Designing an antibody Fv against a Tegunavirus glutaredoxin domain-containing protein

The target was a glutaredoxin domain-containing protein from Tegunavirus, possibly a single domain of it: MIKVYGIPEEIHRCHACRTVKKLLDDVGASYEFIPVINKHGNDIIFDRELIKKLASLIGSKTLALSYPIVTFKNSPLNDLAALRSLLISLGHDSDLIEE

The starting Fv, numbered sequentially along its heavy (H:) and light (L:) chains, with target residues left unprefixed, was: VH: QVQLVESGGGLVQPGGSLRLSCAASGLEEIFPLMNWVRQAPGKGLEWVSVIDIAGDSAYADSVKGRFTISRHNSKNTLYLEMNSLRPEDTAVYYCARLRTRSFDYSDVWGQGTTVTVSS VL: DIQLTQSPSSLSASVGDRVTITCQASQDISTSLNWYQQKPGKAPKLLIYDASSLQTGVPSRFSASGSGTDFTFTISSLQPEDIATYYCQHYIMKGTPPATFGGGTKVEIK

The predicted pose of the binder on its target:
């Protein structure tokens, strides 16, 4: 299962989150988007326990993280090339991935 | 296109305080991770501090307890409050979006603002 | 904290020479290393990310390799416009600083 931990566009623009979601959507890959922030009324609520878990997962000494964080089977993917290679290994169309 | 403009630098005596600002202009996209990086005269680059959209922050050991990074998301403005300034804090201070993951686009840097800490 | 040691601190070479700069990390950082160019009076510019990936718009004479603790940056044929100071920079590929810069390597033309 591919998981994308990030910022919902309706709350805060995140170009990198959009780039990853577009690639996954274009190839038709199954993934879960997991927001690190949510809106409750007029308040923006940060999922601090999730952020701590993500910091630990990626070996960060701080909670100031760069989103999105993309994982496969709870292992972080380091870049778009790693994500594209994973998608090829999962059997997705390489012509769509190489775009 | 993102442009970053620093301001608030100047001459200050040891022990003094300054507040630096960094305004983003031409930006339709809010960058989630912002940094201060400094460069002493004739010296190399030294990372100073980072803050994310949630306000979570980190500092270089050389400035912990003396410097505070903050942001005002609706103004697209980044701040660095510098207290208990020392001569070794003399530097050009850059605000920057650094590429921290391969999903990010290229870096964005301001032109810098100069802080001089001298008697 | 991770320390980066760049070598050499300065060098002079002729136009067309192959230039090699090394960066050594105090601990294993996988491929979480960038290379920057800074020309006099200017802000730094990213050239290489993730140890070996060329940033868009950067000339192909620039290349880099390495993983773990030992990293190498190469200019295959030095040009006059490559006069600059070059920095390696560690960042956590998995999300965050602290970002650490190497001491820099000043490159001059003979």
């Amino acid at each position: 299962m591919i998981k994308v931990y990030g910022i919902p566009e309706e709350i805060h623009r995140c170009h990198a989150c959009r780039t990853v979601k577009k690639l996954l959507d274009d190839v038709g890959a199954s993934y879960e988007f997991i927001p690190v922030i949510n809106k409750h009324g007029n308040d923006i609520i940060f999922d601090r326990e999730l952020i701590k878990k993500l910091a630990s997962l990626i070996g960060s000494k701080t909670l100031a993280l760069s989103y999105p964080i993309v994982t496969f089977k709870n292992s972080p993917l380091n870049d778009l090339a790693a994500l594209r290679s994973l998608l090829i290994s999962l059997g997705h169309d390489s012509d769509l991935i190489e775009e | 296109q993102v442009q970053l403009v620093e301001s608030g630098g100047g001459l200050v005596q040891p022990g003094g305080s300054l507040r630096l600002s960094c305004a983003a202009s031409g930006l339709e996209e809010i960058f989630p991770l912002m940094n201060w990086v400094r460069q002493a005269p004739g010296k190399g680059l030294e990372w100073v501090s980072v803050i994310d959209i949630a306000g979570d922050s980190a500092y270089a050991d050389s400035v912990k307890g003396r410097f505070t990074i903050s942001r005002h998301n609706s103004k697209n403005t980044l701040y660095l409050e510098m207290n208990s300034l020392r001569p070794e804090d003399t530097a050009v201070y850059y605000c920057a979006r650094l590429r921290t993951r391969s999903f990010d686009y290229s870096d964005v840097w301001g032109q810098g603002t100069t802080v001089t800490v001298s008697s | 904290d991770i320390q980066l040691t760049q070598s050499p601190s300065s060098l002079s070479a002729s136009v067309g020479d192959r230039v090699t700069i090394t960066c050594q990390a105090s601990q294993d950082i996988s491929t979480s290393l960038n290379w920057y160019q800074q020309k006099p009076g200017k802000a730094p510019k990213l050239l290489i990310y993730d140890a070996s990936s060329l940033q868009t718009g950067v000339p192909s004479r620039f290349s880099a390799s390495g993983s773990g603790t030992d990293f190498t940056f190469t200019i295959s044929s030095l040009q006059p416009e490559d006069i600059a100071t070059y920095y390696c920079q560690h960042y956590i590929m998995k999300g965050t600083p602290p970002a650490t810069f190497g001491g820099g390597t000043k490159v001059e033309i003979k």

All structures and binding effects here were predicted rather than measured, and they may be mistaken.

The first design changed H:glutamate 29 to threonine, H:isoleucine 30 to lysine and H:threonine 100 to histidine. H:Glu29 had lain against Arg13 and His15 and formed a salt bridge with Arg18, H:Ile30 had rested on His12, and H:Thr100 had grazed Ser66. The combination was predicted to be strongly deleterious, and no reliable complex emerged. Replacing an acid and adding a lysine beside this basic patch may have been unfavorable.

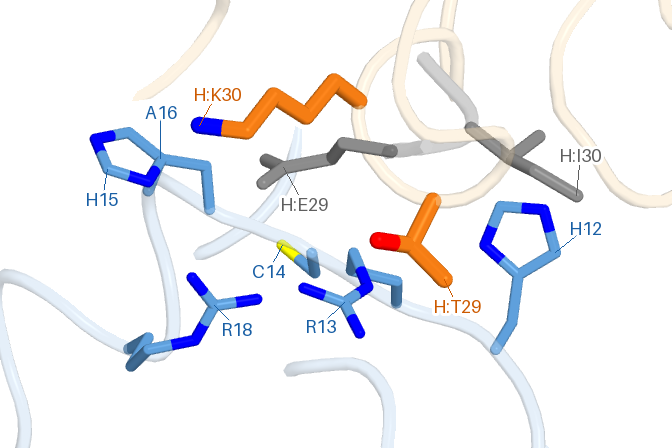
H:glutamate 29 to threonine and H:isoleucine 30 to lysine, with old side chains gray, new ones orange, and target residues including His12, Arg13, His15 and Arg18 blue. Dashes in these pictures mark polar contacts in a single prediction; the text goes by what most predictions agree on, which may be fewer bonds.

Next came H:alanine 54 to aspartate, L:aspartate 50 to asparagine and L:threonine 96 to phenylalanine. H:Ala54 had contacted Phe46 and made a backbone hydrogen bond to Arg48, L:Asp50 had sat near the like-charged Asp79, and L:Thr96 had touched Ala64. This design ranked far worse, with its placement uncertain. A carboxylate against Phe46 could have outweighed any relief of repulsion at Asp79.

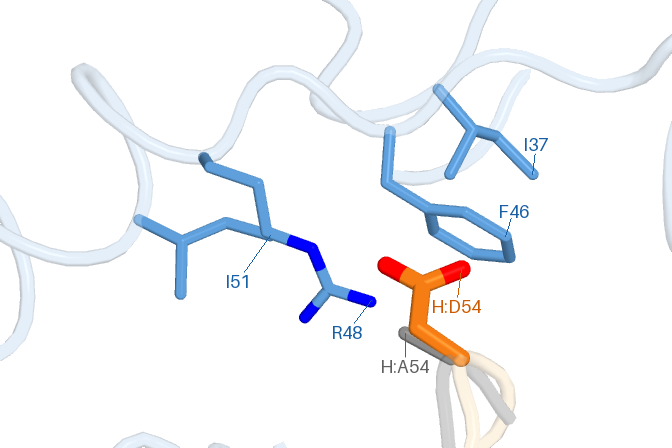
H:alanine 54 to aspartate, near Ile37, Phe46, Arg48 and Ile51.

Another design combined H:leucine 33 to tyrosine, H:alanine 54 to isoleucine, L:lysine 94 to valine and L:proline 97 to asparagine. The leucine had covered Ala64 through Ser66, the alanine had met Phe46 and Arg48, the lysine had leaned on Ile58, and the proline had skimmed Thr62 and Ala64. These changes were predicted to be severely damaging and gave no dependable pose. Perhaps H:54 had little spare room, although neither replacement there was tested alone.

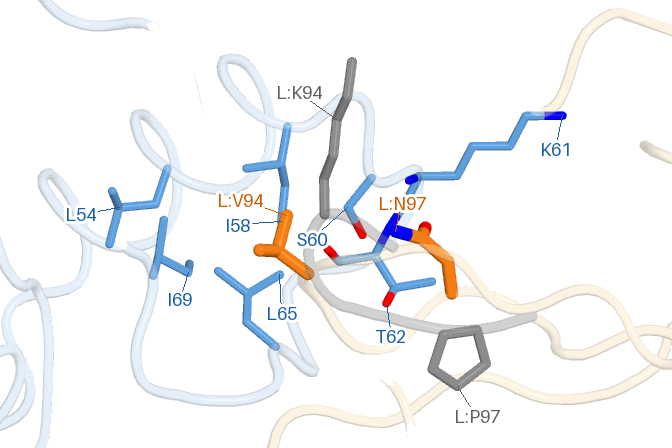
L:lysine 94 to valine and L:proline 97 to asparagine, near Ile58, Ser60 and Thr62.

H:glutamate 29, H:alanine 58 and L:aspartate 50 were then each changed to asparagine. They had respectively engaged the basic patch, rested on Thr62 and faced Asp79. The result ranked much worse and could not be placed confidently. Losing the Arg18 salt bridge or crowding Thr62 might have contributed.

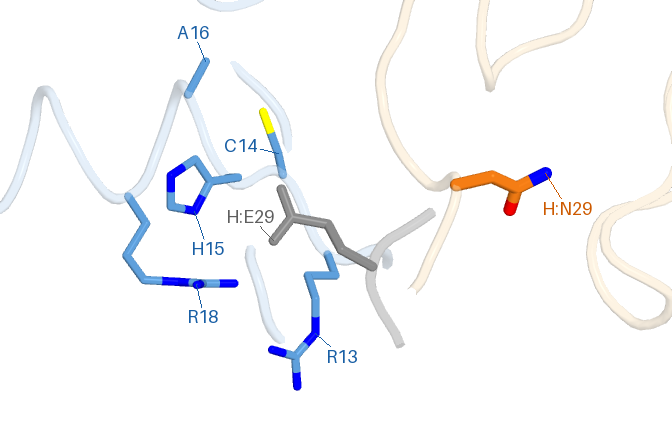
H:glutamate 29 to asparagine, beside Arg13, His15 and Arg18.

The following design carried H:glutamate 28 to aspartate, H:proline 32 to threonine and H:arginine 101 to glycine. H:Glu28 had brushed Arg13, H:Pro32 had brushed Ile7, and H:Arg101 had made no lasting contact. The set was predicted to be beneficial and became the parent sequence. H:Asp28 stayed near Arg13, H:Thr32 lightly touched Ile7, Cys14 and Leu65 through Tyr67, and H:Gly101 approached Asn78 and Asp79. H:Asp56 gained contact with Ala64, while H:Tyr105 traded its His15 hydrogen bond for packing on Thr19. Greater backbone freedom possibly let the loops settle.

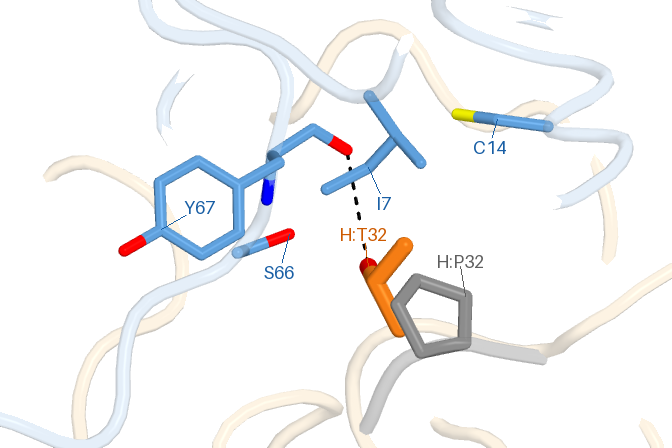
H:proline 32 to threonine, among Ile7, Cys14, Ser66 and Tyr67.

On that background came H:glutamate 29 to valine, L:isoleucine 92 to leucine and L:glycine 95 to tyrosine. Only the glutamate had held the target steadily, packing on His15 and hydrogen bonding to its backbone. The design ranked far worse. None of the new residues made stable contact, and the pose shifted: H:Asp28 reached His12 and H:Phe31 reached Ile11, while H:Ile30 left His12. Valine probably suited this polar edge poorly, though replacing the glycine could also have distorted its loop.

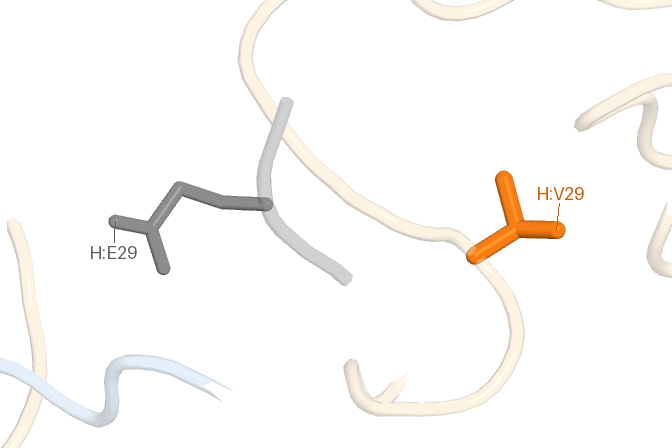
H:glutamate 29 to valine, with no target residue near enough to be drawn.

H:aspartate 56 to tryptophan was tried with H:glycine 101 to tyrosine and H:serine 102 to glycine. H:Asp56 had paired with Arg48 and lain on Leu63 and Ala64, while the other two had made glancing contacts around Asp79. A strongly deleterious effect was predicted, with no convincing pose. The missing salt bridge and the added aromatic bulk were both plausible causes.

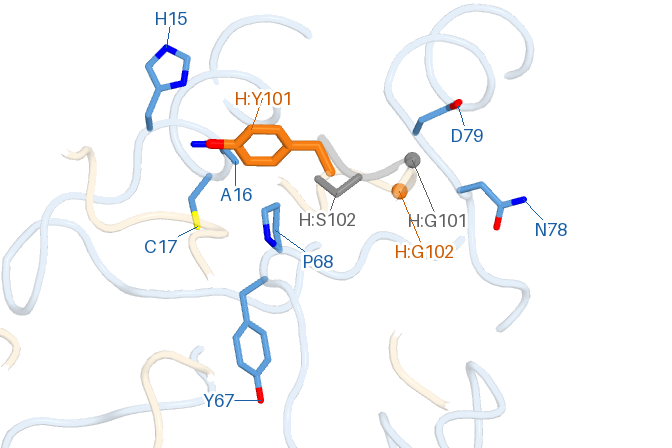
H:glycine 101 to tyrosine and H:serine 102 to glycine, near Tyr67, Asn78 and Asp79.

Two reversions, H:threonine 32 to proline and H:glycine 101 to arginine, accompanied L:methionine 93 to glutamate. The threonine and glycine had made only light contacts, whereas the methionine had packed against Asn78. This ranked worse than the parent sequence. H:Arg101 reached Ser66 and H:Glu29 met Arg13, but H:Pro32 grazed only Cys14 and Tyr67, and L:Glu93 hardly touched Asn78. Either the reversions or a new acid near Asp79 could have been responsible.

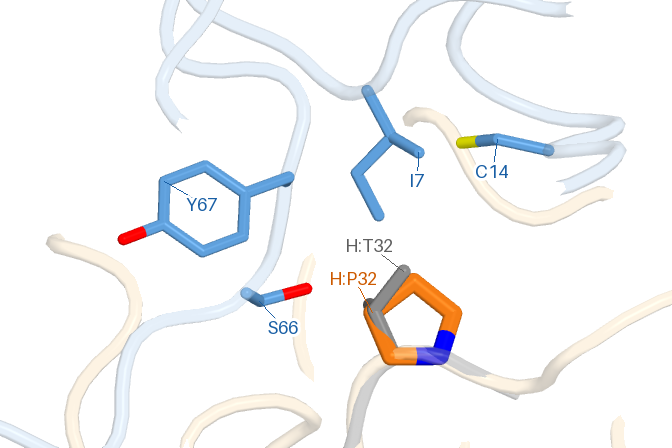
H:threonine 32 to proline, among Ile7, Cys14, Ser66 and Tyr67.

The next changes were H:glutamate 29 to aspartate, H:isoleucine 30 to serine, H:aspartate 52 to asparagine and L:serine 32 to tyrosine. H:Glu29 had held His15, H:Ile30 had covered His12, H:Asp52 had contacted Ala64 and hydrogen bonded to the Leu65 backbone, and L:Ser32 had lacked a steady partner. Together they were predicted to be advantageous and were carried forward. H:Ser30 formed a main-chain hydrogen bond with Arg13, H:Asn52 kept the aspartate's contacts, and L:Tyr32 brushed Asn78 and Asp79. H:Asp29 only skimmed Arg13 and Cys14, so the glutamate's contacts were apparently dispensable here. The small serine may have let the backbones approach each other.

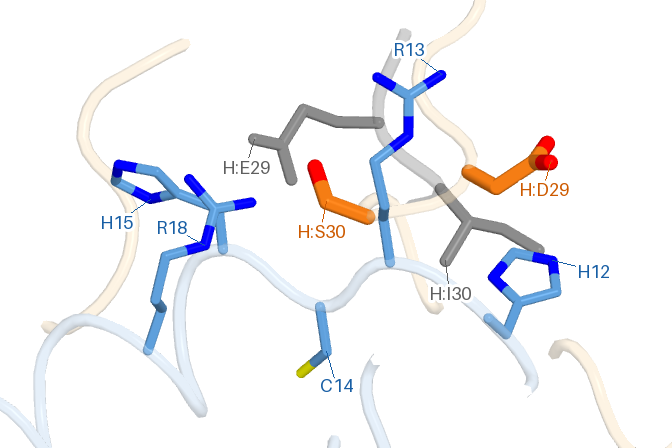
H:glutamate 29 to aspartate and H:isoleucine 30 to serine, beside His12, Arg13, Cys14 and His15.

H:leucine 27 to glutamate, H:aspartate 29 to glutamine and H:phenylalanine 31 to leucine followed. The first two had grazed Arg13, the aspartate also Cys14, and the phenylalanine had made no consistent contact. This design ranked better and became the parent sequence. H:Glu27 stayed clear of the target and H:Gln29 touched it only lightly, but H:Leu31 made a backbone hydrogen bond to His12. H:Asp28 gained a salt bridge with Arg13, and H:Ser30 hydrogen bonded to the Arg13 and His15 backbones. The benefit seemed to come from reseating the whole loop.

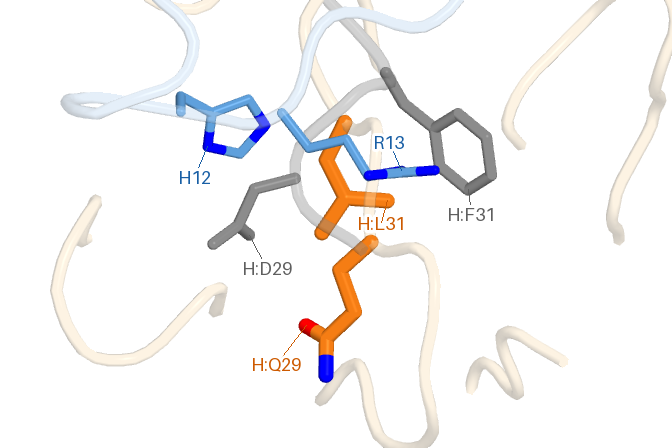
H:aspartate 29 to glutamine and H:phenylalanine 31 to leucine, beside His12 and Arg13.

A further design took H:glutamine 29 to aspartate, H:leucine 31 to phenylalanine and L:tyrosine 32 to alanine. H:Gln29 had brushed His12 and Arg13, H:Leu31 had bonded to His12, and L:Tyr32 had by then acquired a hydrogen bond to Asp79. The changes were predicted to be deleterious. H:Asp29 settled on His15, but H:Phe31 only grazed His12, L:Ala32 lost the target, and H:Ser30 gave up a bond to Arg13. Losing hydrogen bonds on both chains likely explained the decline.

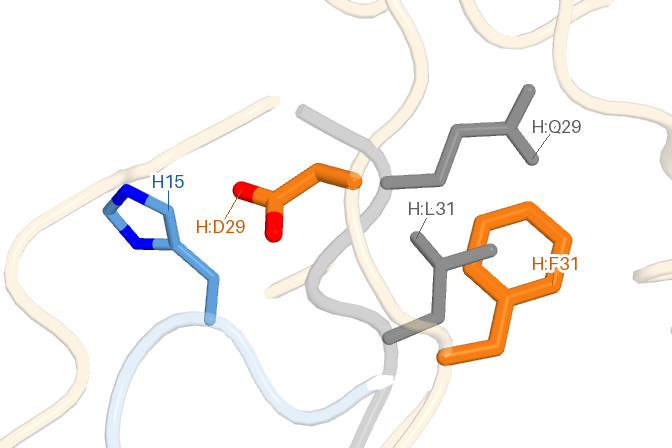
H:glutamine 29 to aspartate and H:leucine 31 to phenylalanine, with His15.

Then came H:serine 30 to lysine, H:valine 50 to glutamine and H:phenylalanine 103 to leucine. The serine had gripped Arg13 and His15, the valine had skimmed Ala64, and the phenylalanine had nestled among Ala16, Val20, Val70, Asp79 and Leu80. The design ranked far worse, without a trustworthy pose. Lysine again faced the basic patch, and leucine may have underfilled the largely hydrophobic site.

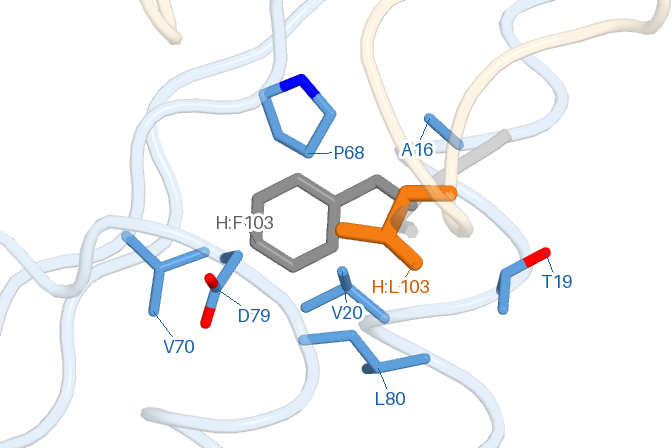
H:phenylalanine 103 to leucine, among Ala16, Val20, Val70, Asp79 and Leu80.

H:leucine 31 to phenylalanine was also combined with H:aspartate 56 to tyrosine and H:tyrosine 105 to leucine. These residues had supplied, in order, the His12 hydrogen bond, the Arg48 salt bridge and packing on His15. The prediction was that this would be damaging. H:Phe31 merely brushed His12, H:Leu105 brushed Thr19, and H:Tyr56 lay on Ile51, Leu63 and Ala64 without pairing with Arg48. H:Ala54 lost its Arg48 bond too, suggesting that extra packing could not replace the polar contacts.

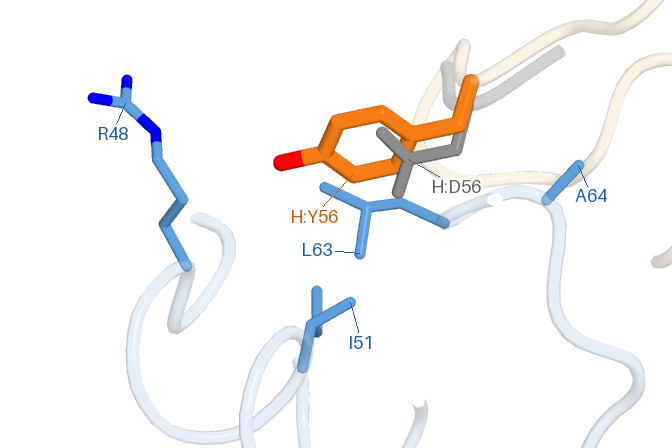
H:aspartate 56 to tyrosine, near Arg48, Ile51, Leu63 and Ala64.

Another set comprised H:serine 30 to tryptophan, H:leucine 31 to glutamine, H:tyrosine 105 to threonine and L:threonine 96 to leucine. The heavy-chain residues had engaged His12, Arg13 and His15, and L:Thr96 had rested on Thr62. It ranked worse. H:Trp30 lay on His12 and H:Gln31 grazed His15, neither keeping the earlier hydrogen bonds, while H:Thr105 skimmed Leu80 and L:Leu96 moved to Ser60. H:Thr32 also left Cys14, as though the bulky indole had displaced the loop.

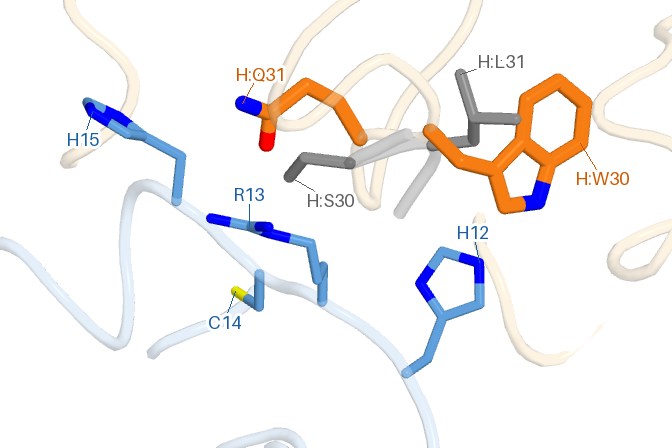
H:serine 30 to tryptophan and H:leucine 31 to glutamine, beside His12, Arg13, Cys14 and His15.

H:leucine 31 to tyrosine was tested with H:threonine 32 to valine, H:isoleucine 53 to tryptophan and H:threonine 100 to serine. H:Leu31 had bonded to His12, H:Thr32 had packed on Cys14, H:Ile53 had fitted between Ile7, His12 and Ile37, and H:Thr100 had hydrogen bonded to Ser66. The changes were predicted to be highly damaging, leaving the pose unresolved. The larger rings may have crowded the area around His12.

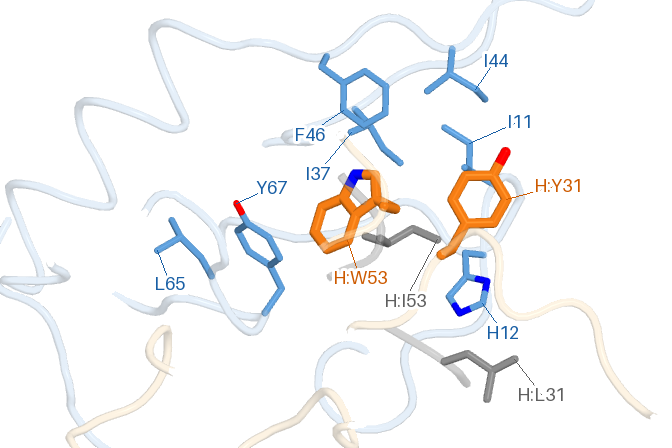
H:isoleucine 53 to tryptophan and H:leucine 31 to tyrosine, near His12, Ile37, Phe46 and Tyr67.

The best design ranked far better than the start and had a confidently predicted interface. It carried H:Glu27, H:Asp28, H:Gln29, H:Ser30, H:Leu31, H:Thr32, H:Asn52, H:Gly101 and L:Tyr32.

Its sequence was: VH: QVQLVESGGGLVQPGGSLRLSCAASGEDQSLTLMNWVRQAPGKGLEWVSVINIAGDSAYADSVKGRFTISRHNSKNTLYLEMNSLRPEDTAVYYCARLRTGSFDYSDVWGQGTTVTVSS VL: DIQLTQSPSSLSASVGDRVTITCQASQDISTYLNWYQQKPGKAPKLLIYDASSLQTGVPSRFSASGSGTDFTFTISSLQPEDIATYYCQHYIMKGTPPATFGGGTKVEIK

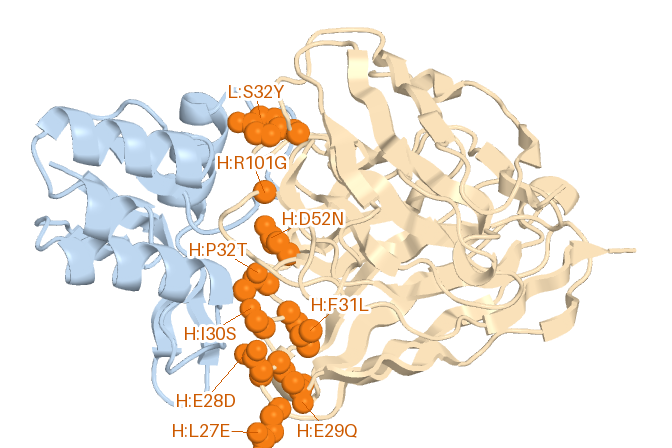
The final complex, with the target pale blue, the binder pale orange, and side chains differing from the start as orange spheres.

Changes always came in groups, so individual preferences remained inferences. Along His12 through His15, the predictions favored a close-fitting, hydrogen-bonding loop, with an acid at H:28 for Arg13, a small serine at H:30, leucine at H:31 and threonine at H:32. Around Ile37, Phe46 and Arg48, they favored isoleucine at H:53, alanine at H:54 and an acid at H:56, with H:Asn52 bonding to the nearby Leu63 and Leu65 backbones. H:Phe103 supplied the hydrophobic anchor among Val20, Val70 and Leu80, supported by H:Tyr105 on His15 and by hydrogen bonds from H:Thr100 to Ser66 and L:Tyr32 to Asp79. The predictions argued against lysine or tryptophan at H:30, aromatics at H:31, larger side chains at H:53 and H:54, and trading the Arg48 salt bridge for bulk.